# Substitutions in a nanobody designed against ribosomal-protein-alanine acetyltransferase

The target was a Paenibacillaceae ribosomal-protein-alanine acetyltransferase, an enzyme that acetylates the N terminus of ribosomal protein S5. The modelled site combined helical surfaces with nearby loops, including the target's N-terminal segment. All structures and binding outcomes described here were computed, not measured.

Target sequence: MSHETNSVISMKSTHPGLQIRLLQVKDAERLLEIRRQHFEFFKPFEPERPEHYFTLEEQVRLISNGLEAAQAGQGYTFGLFLPKNDKLIGRMELSGVARGPFQNANLGYFVDPAYHGQGYATSAVKDIVRYALNELELHRIQAGVMPRNSPSHRVMEKAGFRREGLALNYLKINGVWEDHVLYAITAEDLQNGAF

Starting nanobody (VHH) sequence: QVQLVESGGGLVQAGGSLRLSCAASGSDVSDFFVGWYRQAPGKQRELVAAIFSSGSTYYADSVKGRFTLSRDNAKNTVYLQMNSLKPEDTAVYYCNVGSPLNYWGQGTQVTVSS

Backbone model:
Amino acid sequence: MSHETNSVISMKSTHPGLQIRLLQVKDAERLLEIRRQHFEFFKPFEPERPEHYFTLEEQVRLISNGLEAAQAGQGYTFGLFLPKNDKLIGRMELSGVARGPFQNANLGYFVDPAYHGQGYATSAVKDIVRYALNELELHRIQAGVMPRNSPSHRVMEKAGFRREGLALNYLKINGVWEDHVLYAITAEDLQNGAF
Amino acid sequence: QVQLVESGGGLVQAGGSLRLSCAASGSDVSDFFVGWYRQAPGKQRELVAAIFSSGSTYYADSVKGRFTLSRDNAKNTVYLQMNSLKPEDTAVYYCNVGSPLNYWGQGTQVTVSS
Repeated sequence: MSHETNSVISMKSTHPGLQIRLLQVKDAERLLEIRRQHFEFFKPFEPERPEHYFTLEEQVRLISNGLEAAQAGQGYTFGLFLPKNDKLIGRMELSGVARGPFQNANLGYFVDPAYHGQGYATSAVKDIVRYALNELELHRIQAGVMPRNSPSHRVMEKAGFRREGLALNYLKINGVWEDHVLYAITAEDLQNGAF
Repeated sequence: QVQLVESGGGLVQAGGSLRLSCAASGSDVSDFFVGWYRQAPGKQRELVAAIFSSGSTYYADSVKGRFTLSRDNAKNTVYLQMNSLKPEDTAVYYCNVGSPLNYWGQGTQVTVSS
């Protein structure tokens, strides 16, 4: 009898304690654990989720949809993993991939709060920007950060993103339309040593 | 190295039942994710059912209530009990062990006649 191991889209990380690859169905249970365990931590910074979001069934569906989107070049949902035991510690997403004259995407991420303060987020953002601009040949990556989300502002700044403005009432977070500071980084910025 | 052998496929009339087995050898997979996928001719492979290391299960909407996963750790085997089979269940069924490894079996044909 024979079997095969399928390749998974991945990228090299400059952080020695980090592996980055597309989320797979097998990661659904650990992702759900992070979301349930740290619900109160994430709540102030994320759109309100219906109850069924916190089910294994919905996480499997979302990951499966993400894999189809990646195959179609429409979006990429990466997991952040510890190499030793393949433990999921975060998620990083390129969404709204637009081609033609735009060549851009939106960046969103979270890291399991148990793993904050160890350089994972900044390293992963730099890695995904490098991948998006060099391998996917996008031209511009953008992100919105709520004004009071100080750790995310520091990550954007350390990763060489430019502040480009304030988007008023940009996104409904936890029942309230929140302003977001807009950040972006372009291929020119990367070429000029943004990081 | 893990090897996976699917068995239990065959030809069955609509409304009938089959039990698929995924037997693993070469390593103990009792704590691992095991997923059952299927692929009909000309279609993409789709996830049908999965059992996670915790014992939690997932079923696609198209099979929920008709298919049941179980695990026999003594035999290092996962079963997919398929009841109330429909012609649209016709496909090659594959077993995947996905944590920490990513192994696929060779597949077993299930054909449901109307």

Numbering is sequential along each chain, without an antibody numbering scheme. Each design was made from, and compared with, the parent sequence, meaning the best one up to that point.

In the starting model, binder F33 (CDR1) lay against target V25 and K26. In CDR2, F52 contacted target K26, A28, E29 and L56, S54 and S56 hydrogen-bonded to target E29, and Y58 rested on target E57 and V60. In CDR3, the G98 backbone hydrogen-bonded to target K26, and N102 to the backbone of target N6. Framework residues touched target M1, S2 and V25.

## D28I

D28I was predicted to improve binding and was carried forward. Neither aspartate nor isoleucine at this CDR1 position made a persistent target contact, although the backbone of binder P100 gained a hydrogen bond to target K26. The effect may have been indirect, through loop conformation or the removal of a negative charge.

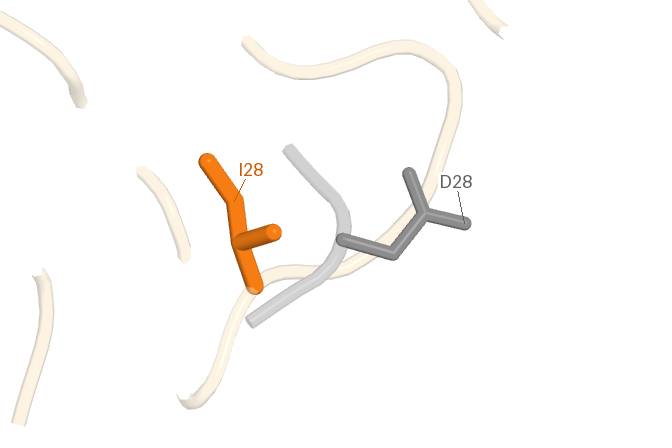
D28I, with the old binder overlaid on the new pose, the old side chain gray and the new one orange; target residues, blue in close-ups, are too distant to appear. The close-ups each come from a single predicted structure, whose polar contacts are dashed; some don't hold up in repeat predictions, and the text doesn't count them.

## F33A and F52G

F33A with F52G made a far poorer predicted binder, and no reliable pose was obtained. In the parent sequence, both rings lay against target V25 and K26, and F52 also reached A28, E29, L56 and V60. Removing them probably stripped away much of the buried nonpolar surface, though their separate contributions were unresolved.

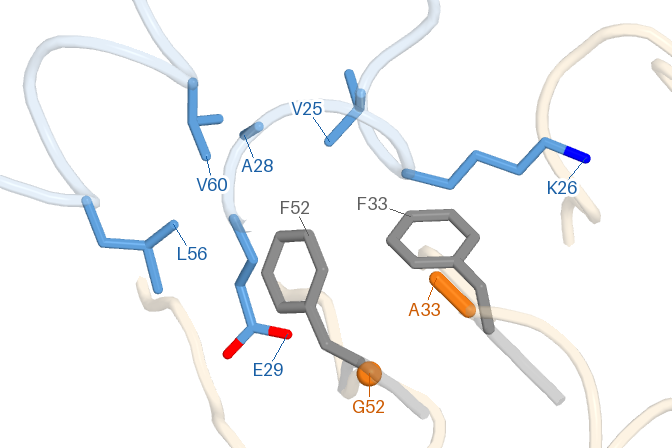
F33A and F52G, overlaid on the earlier design's pose, with target V25, K26, A28, E29, L56 and V60.

## F52W and Y58A

The design carrying F52W and Y58A outperformed the parent sequence in silico and replaced it. Tryptophan kept the phenylalanine's contacts except target A28 and added a hydrogen bond to the target K26 backbone. Its indole offers both a broad nonpolar face and an NH donor, which plausibly suited this patch.

Shortening binder residue 58 shifted its contacts from target E57 and V60 to L56 and E57, perhaps leaving room for the larger ring. The contact of binder L47 with target V25 and the P100 hydrogen bond were lost.

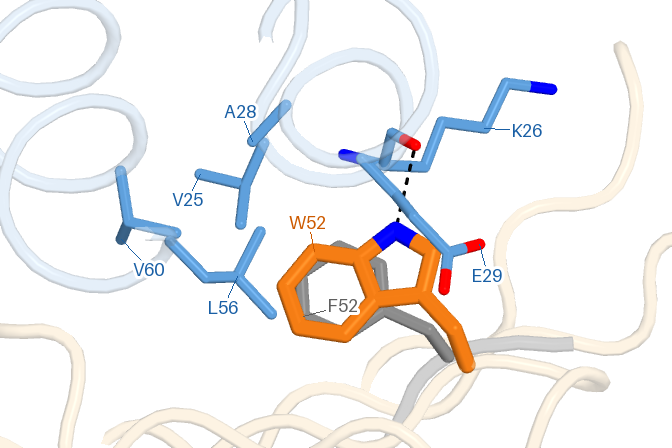
F52W with target V25, K26, A28, E29, L56 and V60.

## W52F

The reversion W52F was predicted to impair binding severely. The model no longer settled on a dependable pose. Phenylalanine is smaller than tryptophan and its side chain cannot donate a hydrogen bond to the target K26 backbone. This single substitution showed that tryptophan mattered when alanine occupied position 58, but did not establish whether Y58A itself had helped.

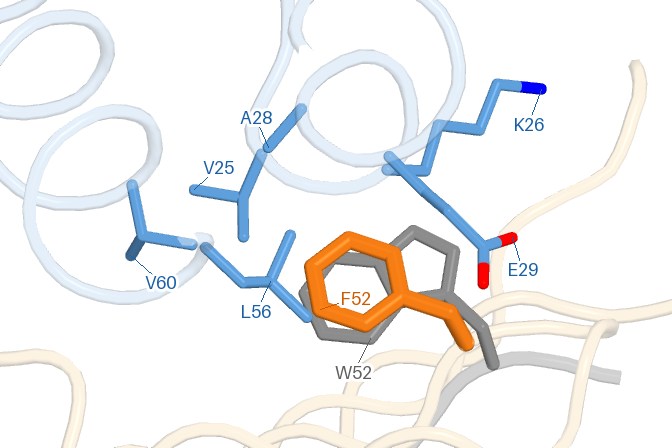
W52F, overlaid on the earlier design's pose, with target V25, K26, A28, E29, L56 and V60.

## S54T and N102G

Combining S54T with N102G gave a design that underperformed heavily in silico, with no credible placement on the target. Binder S54 had hydrogen-bonded to target E29, and N102 by this stage to target Q24. Threonine keeps a hydroxyl but adds a methyl group that might have crowded it, while glycine removes the amide and loosens CDR3. Either could have been responsible.

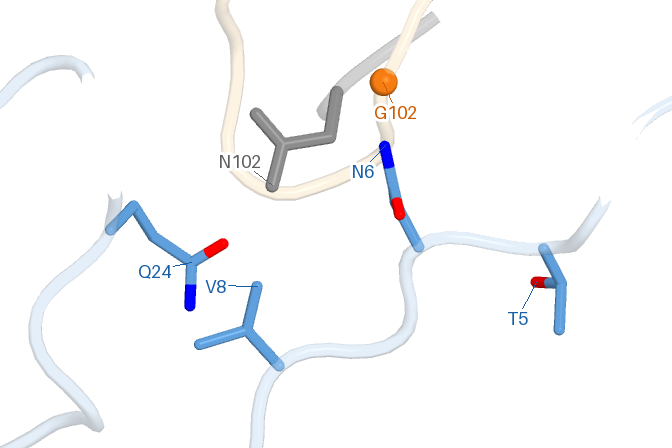
N102G with target T5, N6, V8 and Q24.

## F33M and N102T

F33M together with N102T yielded a poorer predicted binder. Methionine still lay against target V25 and K26, but the shorter threonine lost the Q24 hydrogen bond and made no lasting contact. Binder W52 also lost its packing against target K26, G98 its hydrogen bond to K26, and Q106 its contact with target M1. The pair thus appeared to loosen the interface beyond the substituted positions.

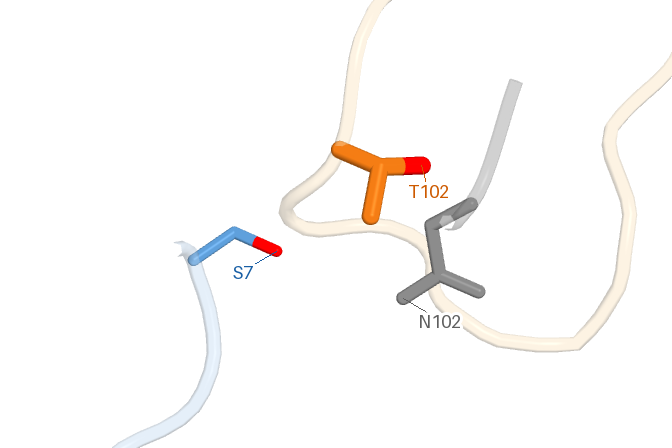
N102T with target S7, with the old binder overlaid on the new pose.

## F33I and S56G

Predicted binding was greatly impaired by F33I with S56G. No trustworthy pose emerged. Isoleucine replaced the flat ring on target V25 and K26 with a smaller, branched group, and glycine removed one of the hydroxyls that engaged target E29. Both were plausible liabilities.

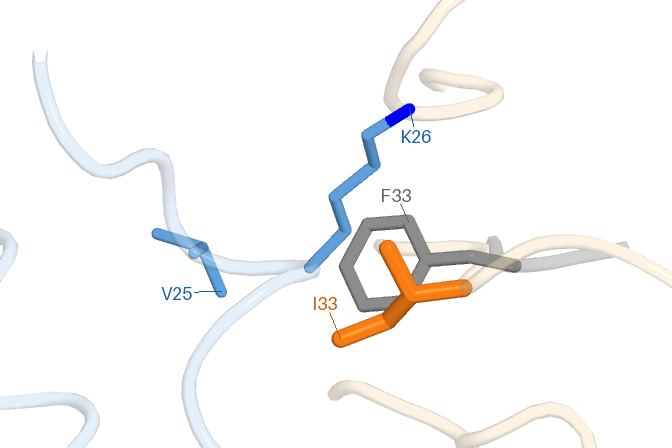
F33I, overlaid on the earlier design's pose, with target V25 and K26.

## F33L and P100A

The F33L and P100A design fell far below the parent sequence in silico, and its placement was uncertain. Leucine preserved hydrophobicity beside target V25 and K26 but not the ring's shape. Binder P100 had no persistent contact in the parent sequence, so any cost of replacing it may have come from lost CDR3 rigidity.

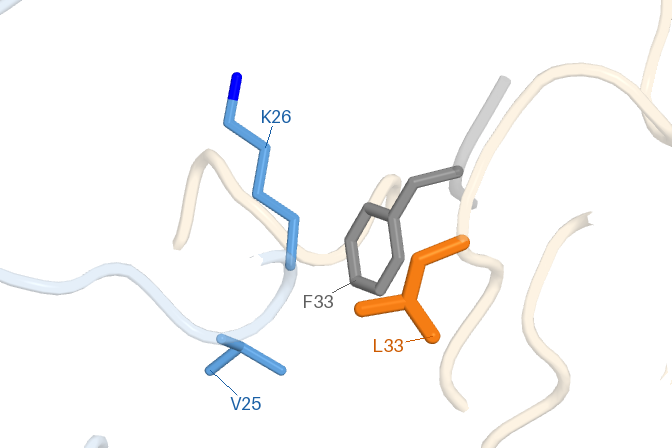
F33L with target V25 and K26.

## W52L and S54T

Introducing W52L and S54T produced a much poorer predicted binder, without a well-defined pose. Leucine lacks the indole's donor and was probably too small to span target V25, K26, E29, L56 and V60. Threonine may also have disturbed the E29 hydrogen bond, but it was never tested alone.

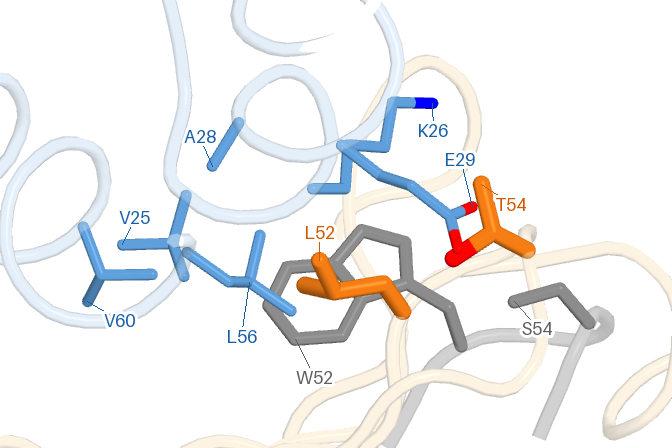
W52L and S54T, overlaid on the earlier design's pose, with target V25, K26, A28, E29, L56 and V60.

## W52Y and N102H

W52Y paired with N102H was predicted to impair binding markedly. The complex could not be modelled with confidence. Tyrosine is aromatic and can donate a hydrogen bond, but its hydroxyl sits differently from the indole NH and may have missed the target K26 backbone. Histidine might likewise have failed to reproduce the asparagine's bond to target Q24.

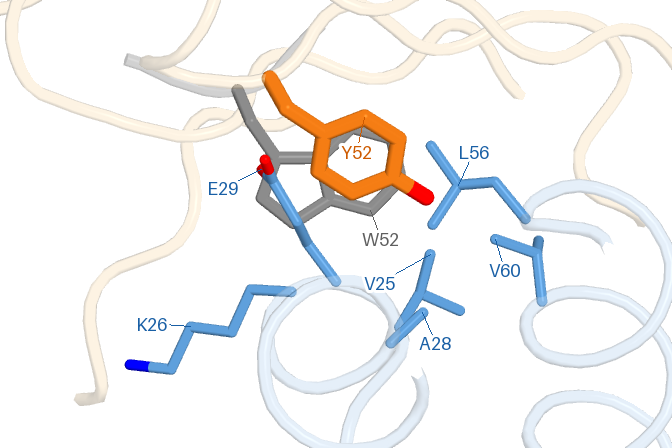
W52Y with target V25, K26, A28, E29, L56 and V60.

## G98S and L101E

With G98S and L101E in CDR3, the design was a better predicted binder and became the parent sequence. Glycine had engaged target K26 only through a backbone hydrogen bond, whereas serine both hydrogen-bonded to the lysine and packed against it. Neither leucine nor glutamate at binder position 101 made a stable contact. The closer fit around K26 was a plausible explanation, but glutamate could have contributed by replacing an exposed hydrophobic group or through longer-range electrostatics.

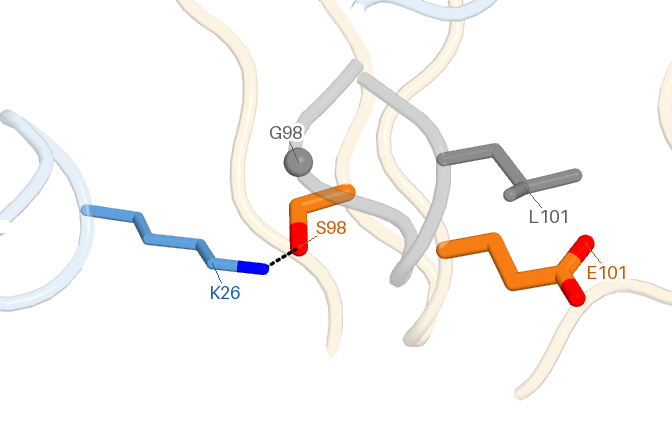
G98S and L101E with target K26.

## F33I and A58M

F33I combined with A58M underperformed by a wide margin in silico. Isoleucine retained contact with target V25 and K26, and methionine added target V60 to the L56 and E57 contacts of alanine. The contacts alone therefore did not explain the result. A poorer fit at position 33 or crowding at position 58 was possible.

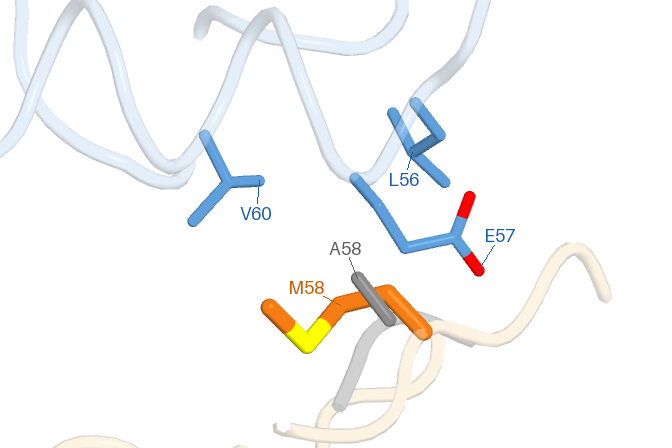
A58M with target L56, E57 and V60.

## W52N and N102Q

The substitutions W52N and N102Q gave a far poorer predicted binder for which no convincing pose was found. Asparagine can donate a hydrogen bond but offers little of the nonpolar surface that tryptophan laid across target V25, L56 and V60. Binder N102 now only grazed target E4, T5, N6 and Q24, making position 52 the likelier cause, although it was not isolated.

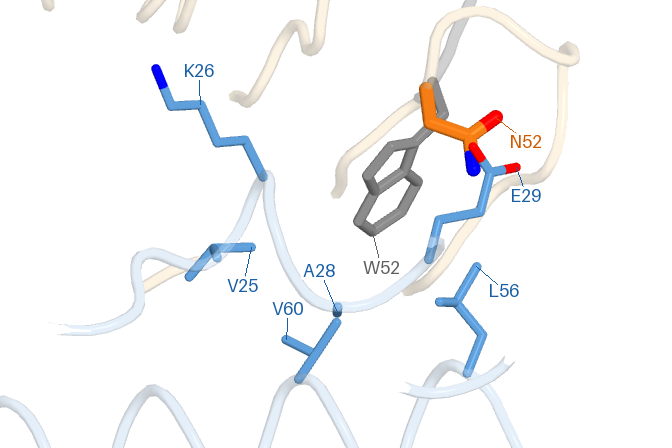
W52N, overlaid on the earlier design's pose, with target V25, K26, A28, E29, L56 and V60.

## F33Y

On its own, F33Y was predicted to impair binding. Tyrosine contacted target V25 and K26 just as phenylalanine had, and its hydroxyl gained no hydrogen bond to the target. An unpartnered polar group may have been unfavorable against the valine and the lysine's hydrocarbon stem.

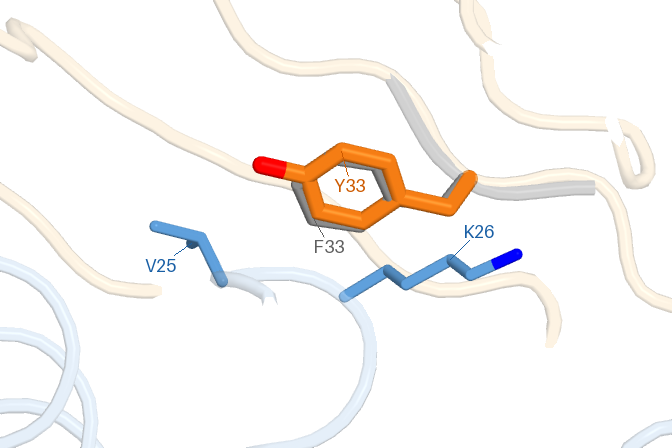
F33Y with target V25 and K26.

## T57D

T57D underperformed the parent sequence in silico. Both threonine and aspartate at this CDR2 position only brushed target L56 and E57. Repulsion between the new carboxylate and target E57, or the loss of a branched residue supporting the binder's strand, could have accounted for this.

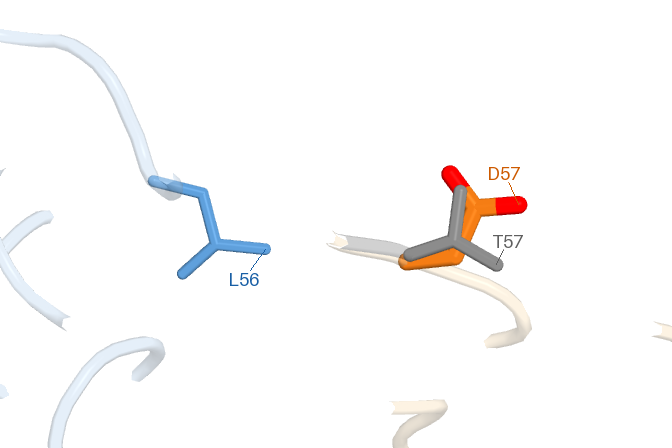
T57D with target L56.

## Final design

The best design carried D28I, F52W, Y58A, G98S and L101E. It was a far better predicted binder than the starting nanobody, with an interface modelled at moderate confidence.

Final sequence: QVQLVESGGGLVQAGGSLRLSCAASGSIVSDFFVGWYRQAPGKQRELVAAIWSSGSTAYADSVKGRFTLSRDNAKNTVYLQMNSLKPEDTAVYYCNVSSPENYWGQGTQVTVSS

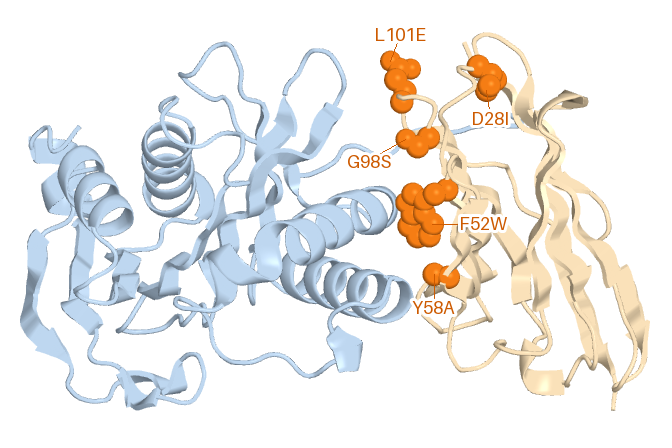
The whole final complex, with the target pale blue, the binder pale orange and side chains that differ from the start as orange spheres.

## What the predictions favored at this site

The modelled interface centred on target V25 and K26 and extended to E29, L56, E57 and V60. The predictions favored tryptophan at binder position 52, combining broad packing with a hydrogen bond to the K26 backbone, and phenylalanine at position 33 against V25 and K26. Every design replacing W52 or F33 fared worse, although only W52F and F33Y were tested singly.

Small polar side chains surrounded these rings, with binder S54 and S56 bonded to target E29, and S98, along with the P100 backbone, to K26. Alanine sufficed at position 58, beside target L56 and E57. At the edges, binder L47 contacted target V60, while Y103, W104 and Q106 met the target's N-terminal segment; none of these was varied. Isoleucine was preferred to aspartate at binder position 28 despite making no steady contact.

The predictions argued against shrinking either ring, adding a hydroxyl at position 33, or placing aspartate at binder position 57. Replacing S54, S56, P100 or N102, or enlarging A58, was also disfavored, but only on the evidence of paired substitutions.